# Nanobody design against YhcF

An exposed helical aspartate stands out at this site on YhcF, a GntR-family DNA-binding transcriptional regulator from Bacillaceae. The starting nanobody places its CDR2 against that aspartate and its CDR1 along the same helix, while CDR3 reaches across to a group of basic residues.

Target sequence: MTPSFNDDQTIYRQIAHGIENQILGHVFNAEDKLPSLREQALELEVNINTITKSYNVLLDEELIEKRRGLGFFVTSTAYQAILSKRRRQFFETVVPRIKKDMSLLQIETEELVKALIHEQEK

Starting nanobody sequence: QVQLVESGGGLVQPGGSLRLSCAASGITGVVARAGWYRQAPGKQRELVARSRSFTPTEYADSVKGRFTISRDNDKSTVYLQMNSLKPEDTAVYYCNIEVLDPEIEDIVDSWGQGTQVTVSS

Predicted complex (target, then binder):
């Protein structure tokens, strides 16, 4: 089993998802320039066609835009669009899946809450 | 170079149907968008339908419910099914494809020559 990639998603989607995480995490902010297709292909050691598909995902959702002669830039609406999409996916898909698993595993809500807030190990 | 060949236009009576085809060749990247535009005499070219890779298809309000864009990836062909045609639909219809080309790191905008659609009794 490949440890760093999800077999259910193509590599280009995983790369696009990672860039969305960088926008959500403020590594890239609105109006910031992304690396070029070529720079990303070198950095990630991935075929440039894969990077091109990844950037097309972001372009299609208007999270980035191409500025002719200047490169690819994070749009002013990207952060909120990603945040809204990811929150919707979390509550509509992830939470129900968690609730189903909790029922099957007989996990009480309080037990889950304790696990979530118990994070002070070093 | 991307080359686009439209076909399927013609003369049709009101209420009739036509299916436009746009065969693409020479694509050297990722098709970001594919669509149909139209231009009536003396008017500006307007969007009719635009297909994107991942987000929902966009239709002009005037054609919504009557026109359907579709793609055949195996044939690199984009279609526009036009039903319930009205005289107002009379125009030259243009196929448009936007390709993200990794060689030049830019979006290449390609257009067909257009196909005439005439709706009259």
């Amino acid at each position: 089993m490949t440890p760093s990639f999800n077999d259910d998603q193509t590599i280009y989607r995983q790369i696009a998802h990672g860039i969305e995480n960088q926008i959500l995490g403020h590594v890239f902010n609105a109006e910031d320039k992304l690396p070029s297709l070529r720079e990303q292909a070198l950095e990630l050691e991935v075929n440039i066609n894969t990077i091109t598909k990844s950037y097309n995902v972001l372009l299609d959702e208007e999270l980035i835009e191409k500025r002719r002669g200047l490169g690819f830039f994070v749009t002013s609406t990207a952060y909120q669009a990603i945040l809204s999409k990811r929150r919707r996916q979390f509550f509509e898909t992830v939470v129900p899946r968690i609730k189903k698993d909790m029922s099957l595993l007989q996990i009480e809500t309080e037990e889950l809450v304790k696990a979530l807030i118990h994070e002070q190990e070093k | 170079q991307v080359q686009l060949v439209e076909s399927g236009g013609g003369l049709v009576q009101p209420g009739g149907s036509l299916r436009l085809s746009c065969a693409a060749s020479g694509i050297t990247g990722v098709v970001a968008r594919a669509g149909w535009y139209r231009q009536a005499p003396g008017k500006q070219r307007e969007l009719v339908a635009r297909s994107r890779s991942f987000t929902p298809t966009e239709y002009a309000d005037s054609v919504k419910g009557r026109f359907t864009i579709s793609r055949d990836n195996d044939k690199s062909t984009v279609y526009l099914q036009m039903n319930s045609l009205k005289p107002e639909d009379t125009a030259v219809y243009y196929c448009n494809i936007e390709v993200l080309d990794p060689e030049i790191e830019d979006i290449v905008d390609s257009w067909g020559q257009g196909t005439q659609v005439t709706v009259s009794s």

All structures here are computed, and every verdict on binding is a prediction drawn from them, not a measurement. Each design adds one or more swaps to the reference, the best design so far, which at first is the starting nanobody.

Design 1. The CDR3 swaps E105Q and D106Y give a far poorer predicted binder. In the reference, binder Glu105 forms a salt bridge with target Arg38 and hydrogen-bonds to the backbone of Leu37 and Arg38, while binder Asp106 pairs with target Lys66 and Arg68. With both charges gone, the nanobody cannot be placed reliably. The basic patch probably needs acidic partners, though the two swaps cannot be judged separately.

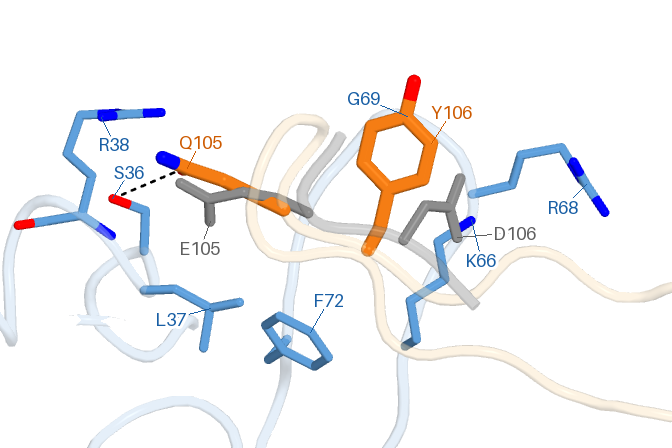
E105Q and D106Y, with old side chains in gray, new ones in orange and target residues, including Arg38, Lys66 and Arg68, in blue. Only one of the repeated predictions is pictured each time, with dashes for its possible hydrogen bonds; the discussion ignores those that don't recur across predictions.

Design 2. With D106S alone, the nanobody is a poorer predicted binder. The short, neutral serine only grazes target Lys66, and the salt bridges to Lys66 and Arg68 are lost. This suggests that the charge at binder position 106 is useful in its own right.

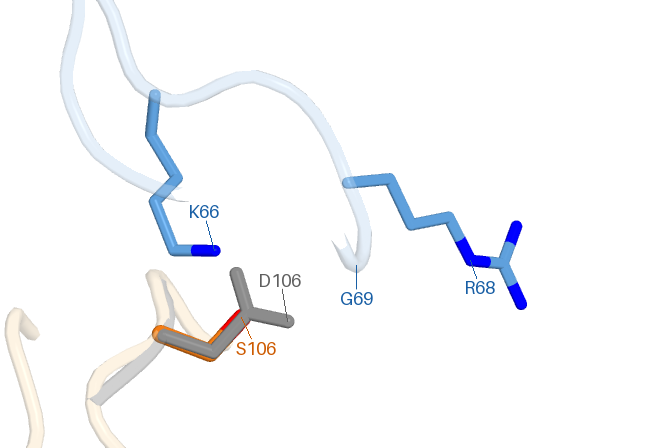
D106S beside target Lys66, Arg68 and Gly69.

Design 3. Pairing F54M in CDR2 with E105G in CDR3 yields a much poorer predicted binder. Binder Phe54 lies against target Tyr12, Arg13, Val57 and Asp60 in the reference. Methionine gives up that aromatic ring, and glycine removes the side chain that holds target Leu37 and Arg38. No dependable pose emerges, and either swap could be responsible.

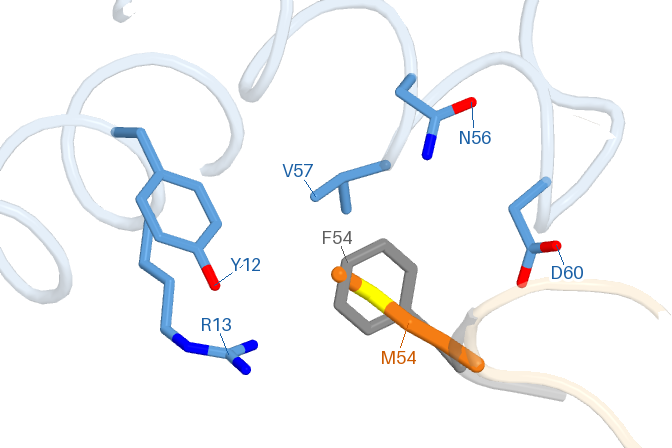
F54M near target Tyr12, Arg13, Val57 and Asp60.

Design 4. D106E makes a better predicted binder and becomes the reference. Binder Glu106 keeps the salt bridge to target Lys66, rests against Arg68 instead of pairing with it, and adds a hydrogen bond to the Gly69 backbone. An extra methylene apparently carries the same charge further into this target loop. The gain comes despite losses elsewhere, including the hydrogen bond from binder Arg52 to the backbone of target Asp60.

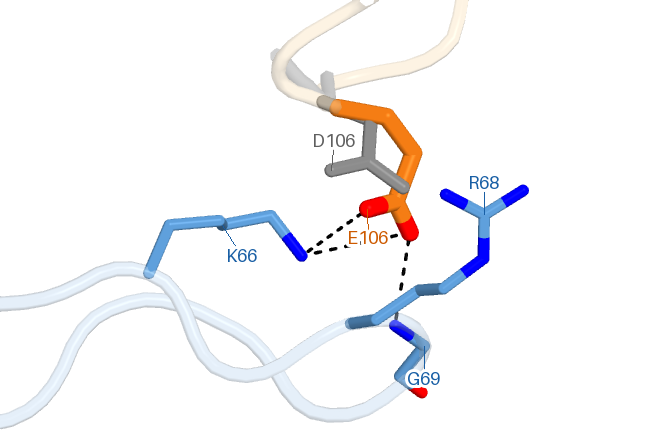
D106E at the target's Lys66, Arg68 and Gly69.

Design 5. A32L in CDR1 and S53N in CDR2 produce a better predicted binder, and both are carried forward. Binder Ala32 hardly reaches target Asn56, whereas leucine sits against both Asn56 and Leu59. Binder Asn53 gives up the serine's hydrogen bond to target Asn56 and makes only glancing contact. Filling the space beside the helix is a plausible source of the gain, but neither swap is tested alone.

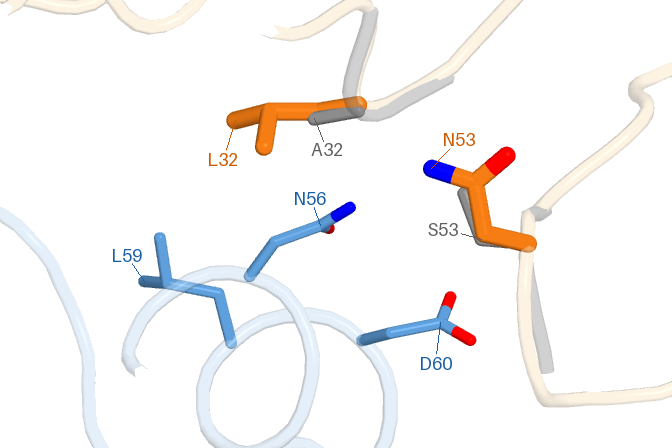
S53N and A32L along target Asn56, Leu59 and Asp60.

Design 6. The design with T28R, F54D and V99T is a better predicted binder and takes over as the reference. Binder Asp54 trades aromatic packing for a salt bridge with target Arg13 and keeps its backbone hydrogen bond to Asp60, although its charge lies close to the acidic Asp60 and Glu61. New backbone hydrogen bonds link binder Val31 to target Asn56 and binder Asn53 to target Asp60. Binder positions 28 and 99 have no lasting target contact before or after, but indirect contributions from them cannot be excluded.

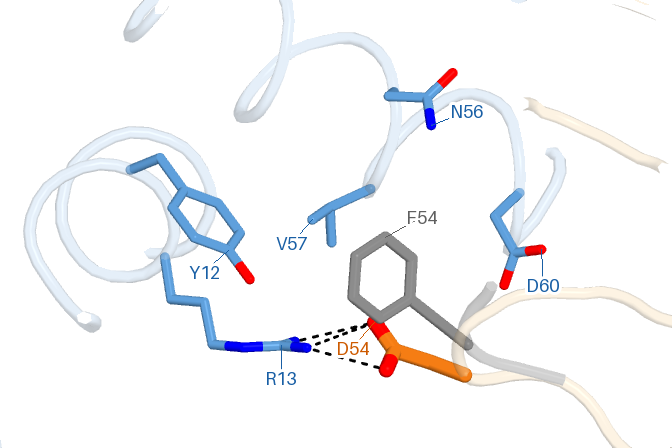
F54D among target Tyr12, Arg13, Val57 and Asp60.

Design 7. Together, L32T, T55I and I107V make a poorer predicted binder. In CDR2, Ile55 loses the threonine's side-chain and backbone hydrogen bonds to target Asp60 and leans on Glu61 instead. In CDR3, the shorter Val107 still meets target Lys66 but no longer Leu59. These losses seem to outweigh a new hydrogen bond from binder Thr32 to target Asn56 and a new salt bridge from binder Arg33 to target Glu62.

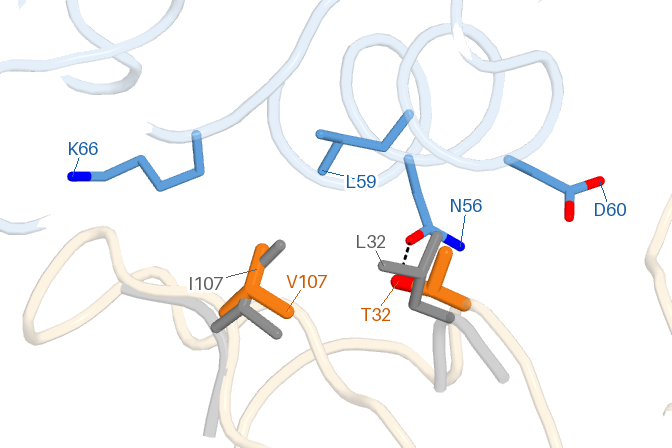
L32T and I107V with target Asn56, Leu59, Asp60 and Lys66.

Design 8. V30T in CDR1 results in a poorer predicted binder. The valine contacts target Thr52 and Asn56, while threonine, similar in shape but polar, gains a backbone hydrogen bond to Asn56 and leaves Thr52. Binder Pro102 also comes off target Thr52, and binder Leu100 off target Leu59. A nonpolar side chain here may help seat both loops on the helix.

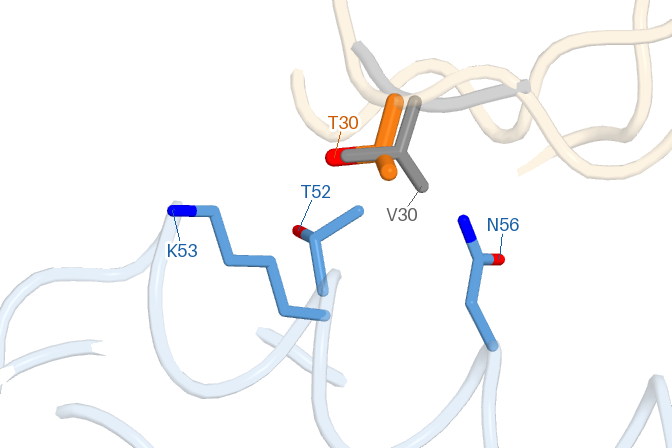
V30T next to target Thr52, Lys53 and Asn56.

Design 9. The single swap E105L gives a far poorer predicted binder. Leucine cannot accept the hydrogen bonds that the glutamate takes from the backbone of target Leu37 and Arg38. The nanobody adopts a different pose, with its Leu105 against target Ile15, Gly18 and Gln22. This points to the carboxylate as an anchor for CDR3.

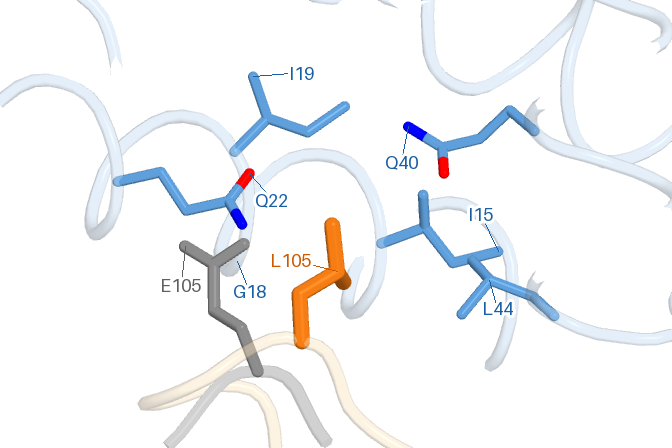
E105L near target Ile15, Gly18 and Gln22, with the reference laid onto this design's pose.

Design 10. Restoring two starting residues with L32A and D54F leaves a poorer predicted binder. Binder Phe54 regains its packing around target Tyr12 and Val57 but cannot form the Arg13 salt bridge. Binder Ala32 falls short of target Leu59 and Asp60, and binder Val31 loses its backbone hydrogen bond to target Asn56. The result supports the binder's Leu32 and Asp54 as a pair without showing which matters more.

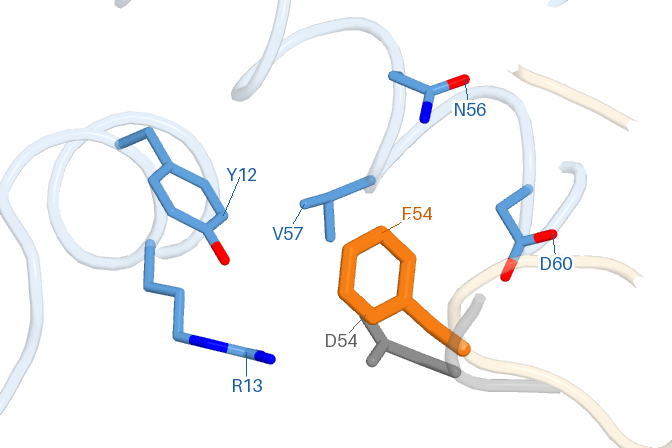
D54F facing target Tyr12, Arg13, Val57 and Asp60.

Design 11. After the charge reversal D54R, the nanobody is a poorer predicted binder. Binder Arg54 gains a salt bridge to target Glu61 and contact with Val57, but it brings a positive charge next to Arg13. Pairing with target Arg13 thus appears more valuable here than pairing with Glu61.

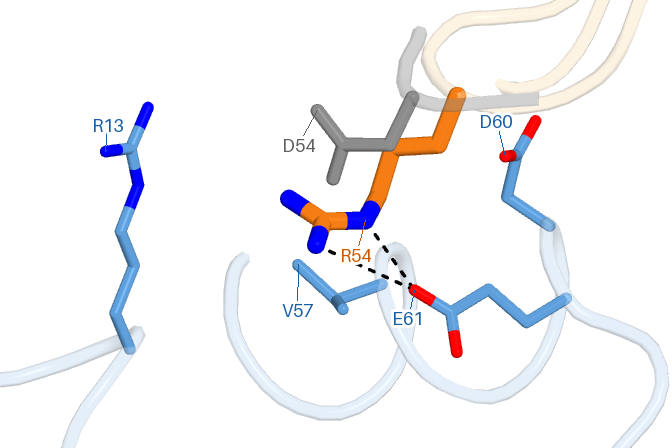
D54R with target Arg13, Val57, Asp60 and Glu61.

Design 12. R52H, N53A and P102Y add up to a poorer predicted binder. Binder His52 hydrogen-bonds to target Asp60 but forfeits the arginine's salt bridge with Glu62, and binder Ala53 loses the backbone hydrogen bond to target Asp60. In CDR3, Tyr102 retains the proline's contacts with target Ile48 and Thr52 and adds Asn49. That extra surface may not repay the CDR2 losses, though the individual effects are unresolved.

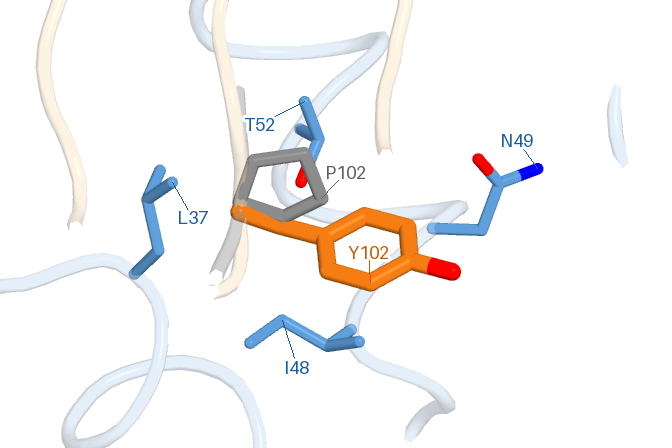
P102Y beside target Ile48, Asn49 and Thr52.

Design 13. Combining N53S, D54F and I104E gives a much poorer predicted binder. Binder position 54 loses its salt bridge to target Arg13, and position 53 its backbone hydrogen bond to target Asp60. The binder's Leu32, Leu100 and Pro102 also shed contacts along the helix. Its residue 104 has no stable target contact as either isoleucine or glutamate, so the contacts do not fully explain the size of the drop.

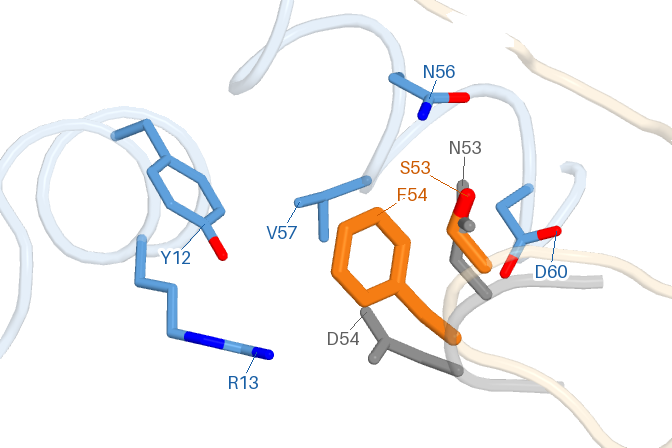
D54F and N53S near target Arg13, Asn56 and Asp60.

Design 14. R33S in CDR1 makes a far poorer predicted binder. Binder Arg33 only brushes target Leu59, and serine makes no lasting contact. Binder Leu100 also parts from target Leu59, but these small changes hardly account for the outcome. The arginine may support the shape of the binding loops.

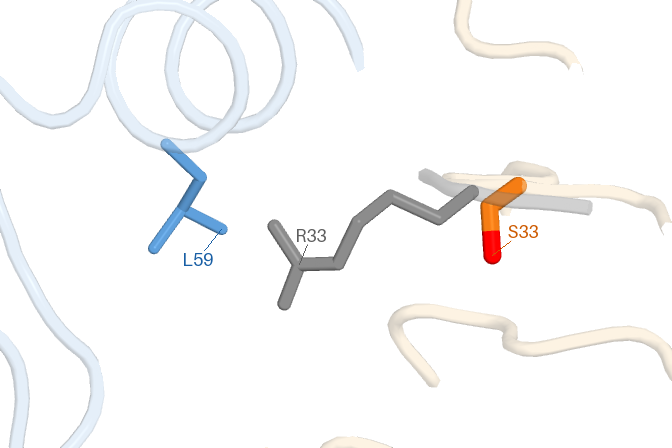
R33S and target Leu59.

Design 15. With V31G and P102R, the design is a much poorer predicted binder. In the reference, the backbone of binder Val31 hydrogen-bonds to target Asn56, and binder Pro102 rests on target Ile48 and Thr52. The variant has no trustworthy pose to inspect. Glycine could loosen CDR1, and a long, charged arginine could fit badly where a compact, rigid ring sits.

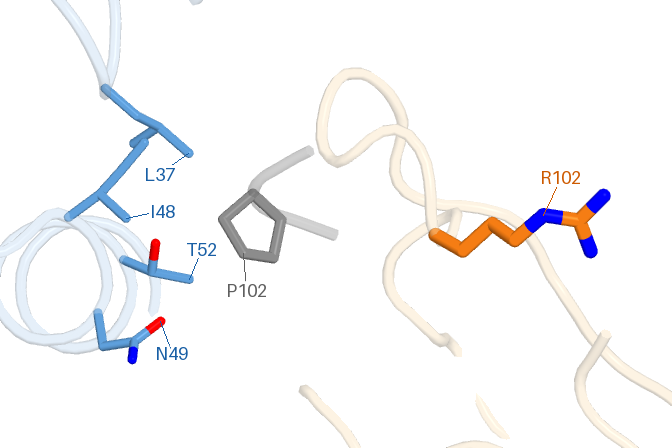
P102R near target Ile48, Asn49 and Thr52, with the variant laid onto the reference pose.

Design 16. L32H with E105L yields a far poorer predicted binder. Histidine puts a polar ring where binder Leu32 meets target Asn56, Leu59 and Asp60, and the swap at 105 removes the carboxylate held by the target backbone. The pose is uncertain. E105L alone causes a large drop in design 9, so little can be concluded about the histidine.

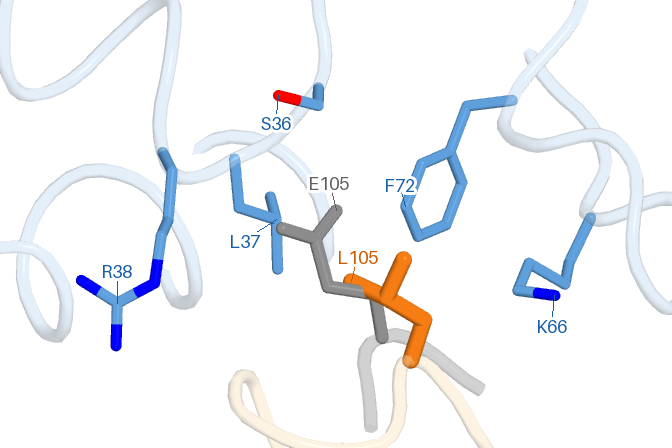
E105L with target Ser36, Leu37, Arg38 and Lys66.

Design 17. E105P produces a far poorer predicted binder. Proline has neither a carboxylate for the backbone of target Leu37 and Arg38 nor an amide hydrogen of its own, and it constrains the loop. The pose changes, bringing binder Pro105 against target Gly18 and Gln22. The resemblance to design 9 suggests that losing the glutamate is the shared cause.

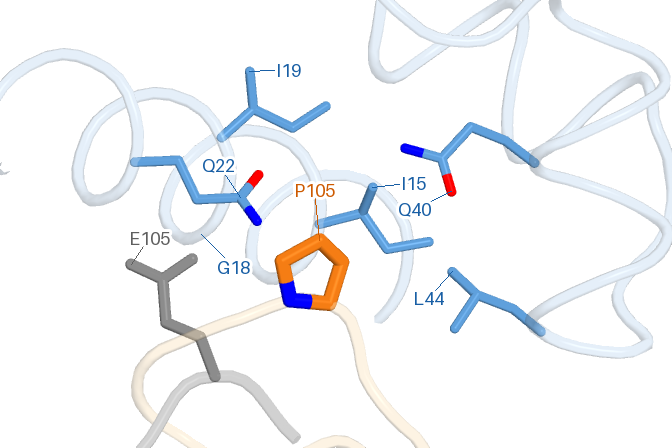
E105P near target Gly18 and Gln22, with the reference laid onto this design's pose.

The best overall is design 6, which carries T28R, A32L, S53N, F54D, V99T and D106E. It is a far better predicted binder than the starting nanobody, and its interface is modelled with confidence.

Final nanobody sequence: QVQLVESGGGLVQPGGSLRLSCAASGIRGVVLRAGWYRQAPGKQRELVARSRNDTPTEYADSVKGRFTISRDNDKSTVYLQMNSLKPEDTAVYYCNIETLDPEIEEIVDSWGQGTQVTVSS

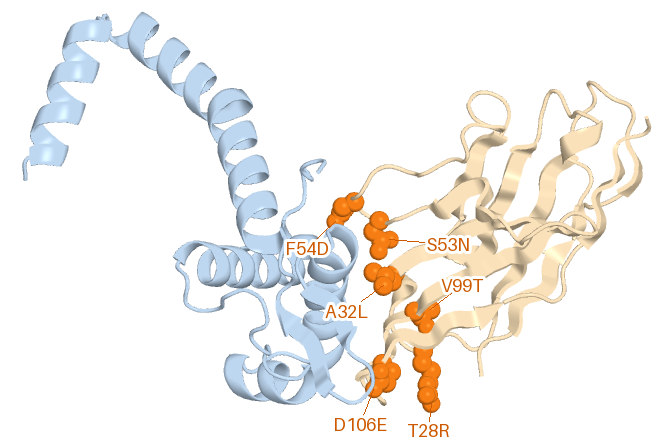
The whole final complex, with the target in pale blue, the binder in pale orange and side chains that differ from the start as orange spheres.

For this target, the predictions favor a CDR3 with glutamate at both 105 and 106. Binder Glu105 holds the backbone of target Leu37 and Arg38, and every design that replaces it is a far poorer predicted binder. At 106, glutamate serves better than aspartate or serine, pairing with target Lys66 while reaching Gly69. In CDR2, the favored arrangement sets binder Asp54 opposite target Arg13 and binder Arg52 opposite target Glu62, with the binder's Thr55 hydroxyl and the backbone of residues 53 to 55 bonded to target Asp60.

Between these polar anchors, the predictions favor nonpolar side chains on the target helix from Ile48 to Leu59, namely the binder's Val30, Leu32, Leu100, Pro102 and Ile107. Of these, only Val30 is tested alone, and Leu100 is never swapped. The changes to avoid are removing either of those CDR3 acids, putting a positive charge at 54, making position 30 polar, and trimming binder Arg33 merely because it makes so little contact.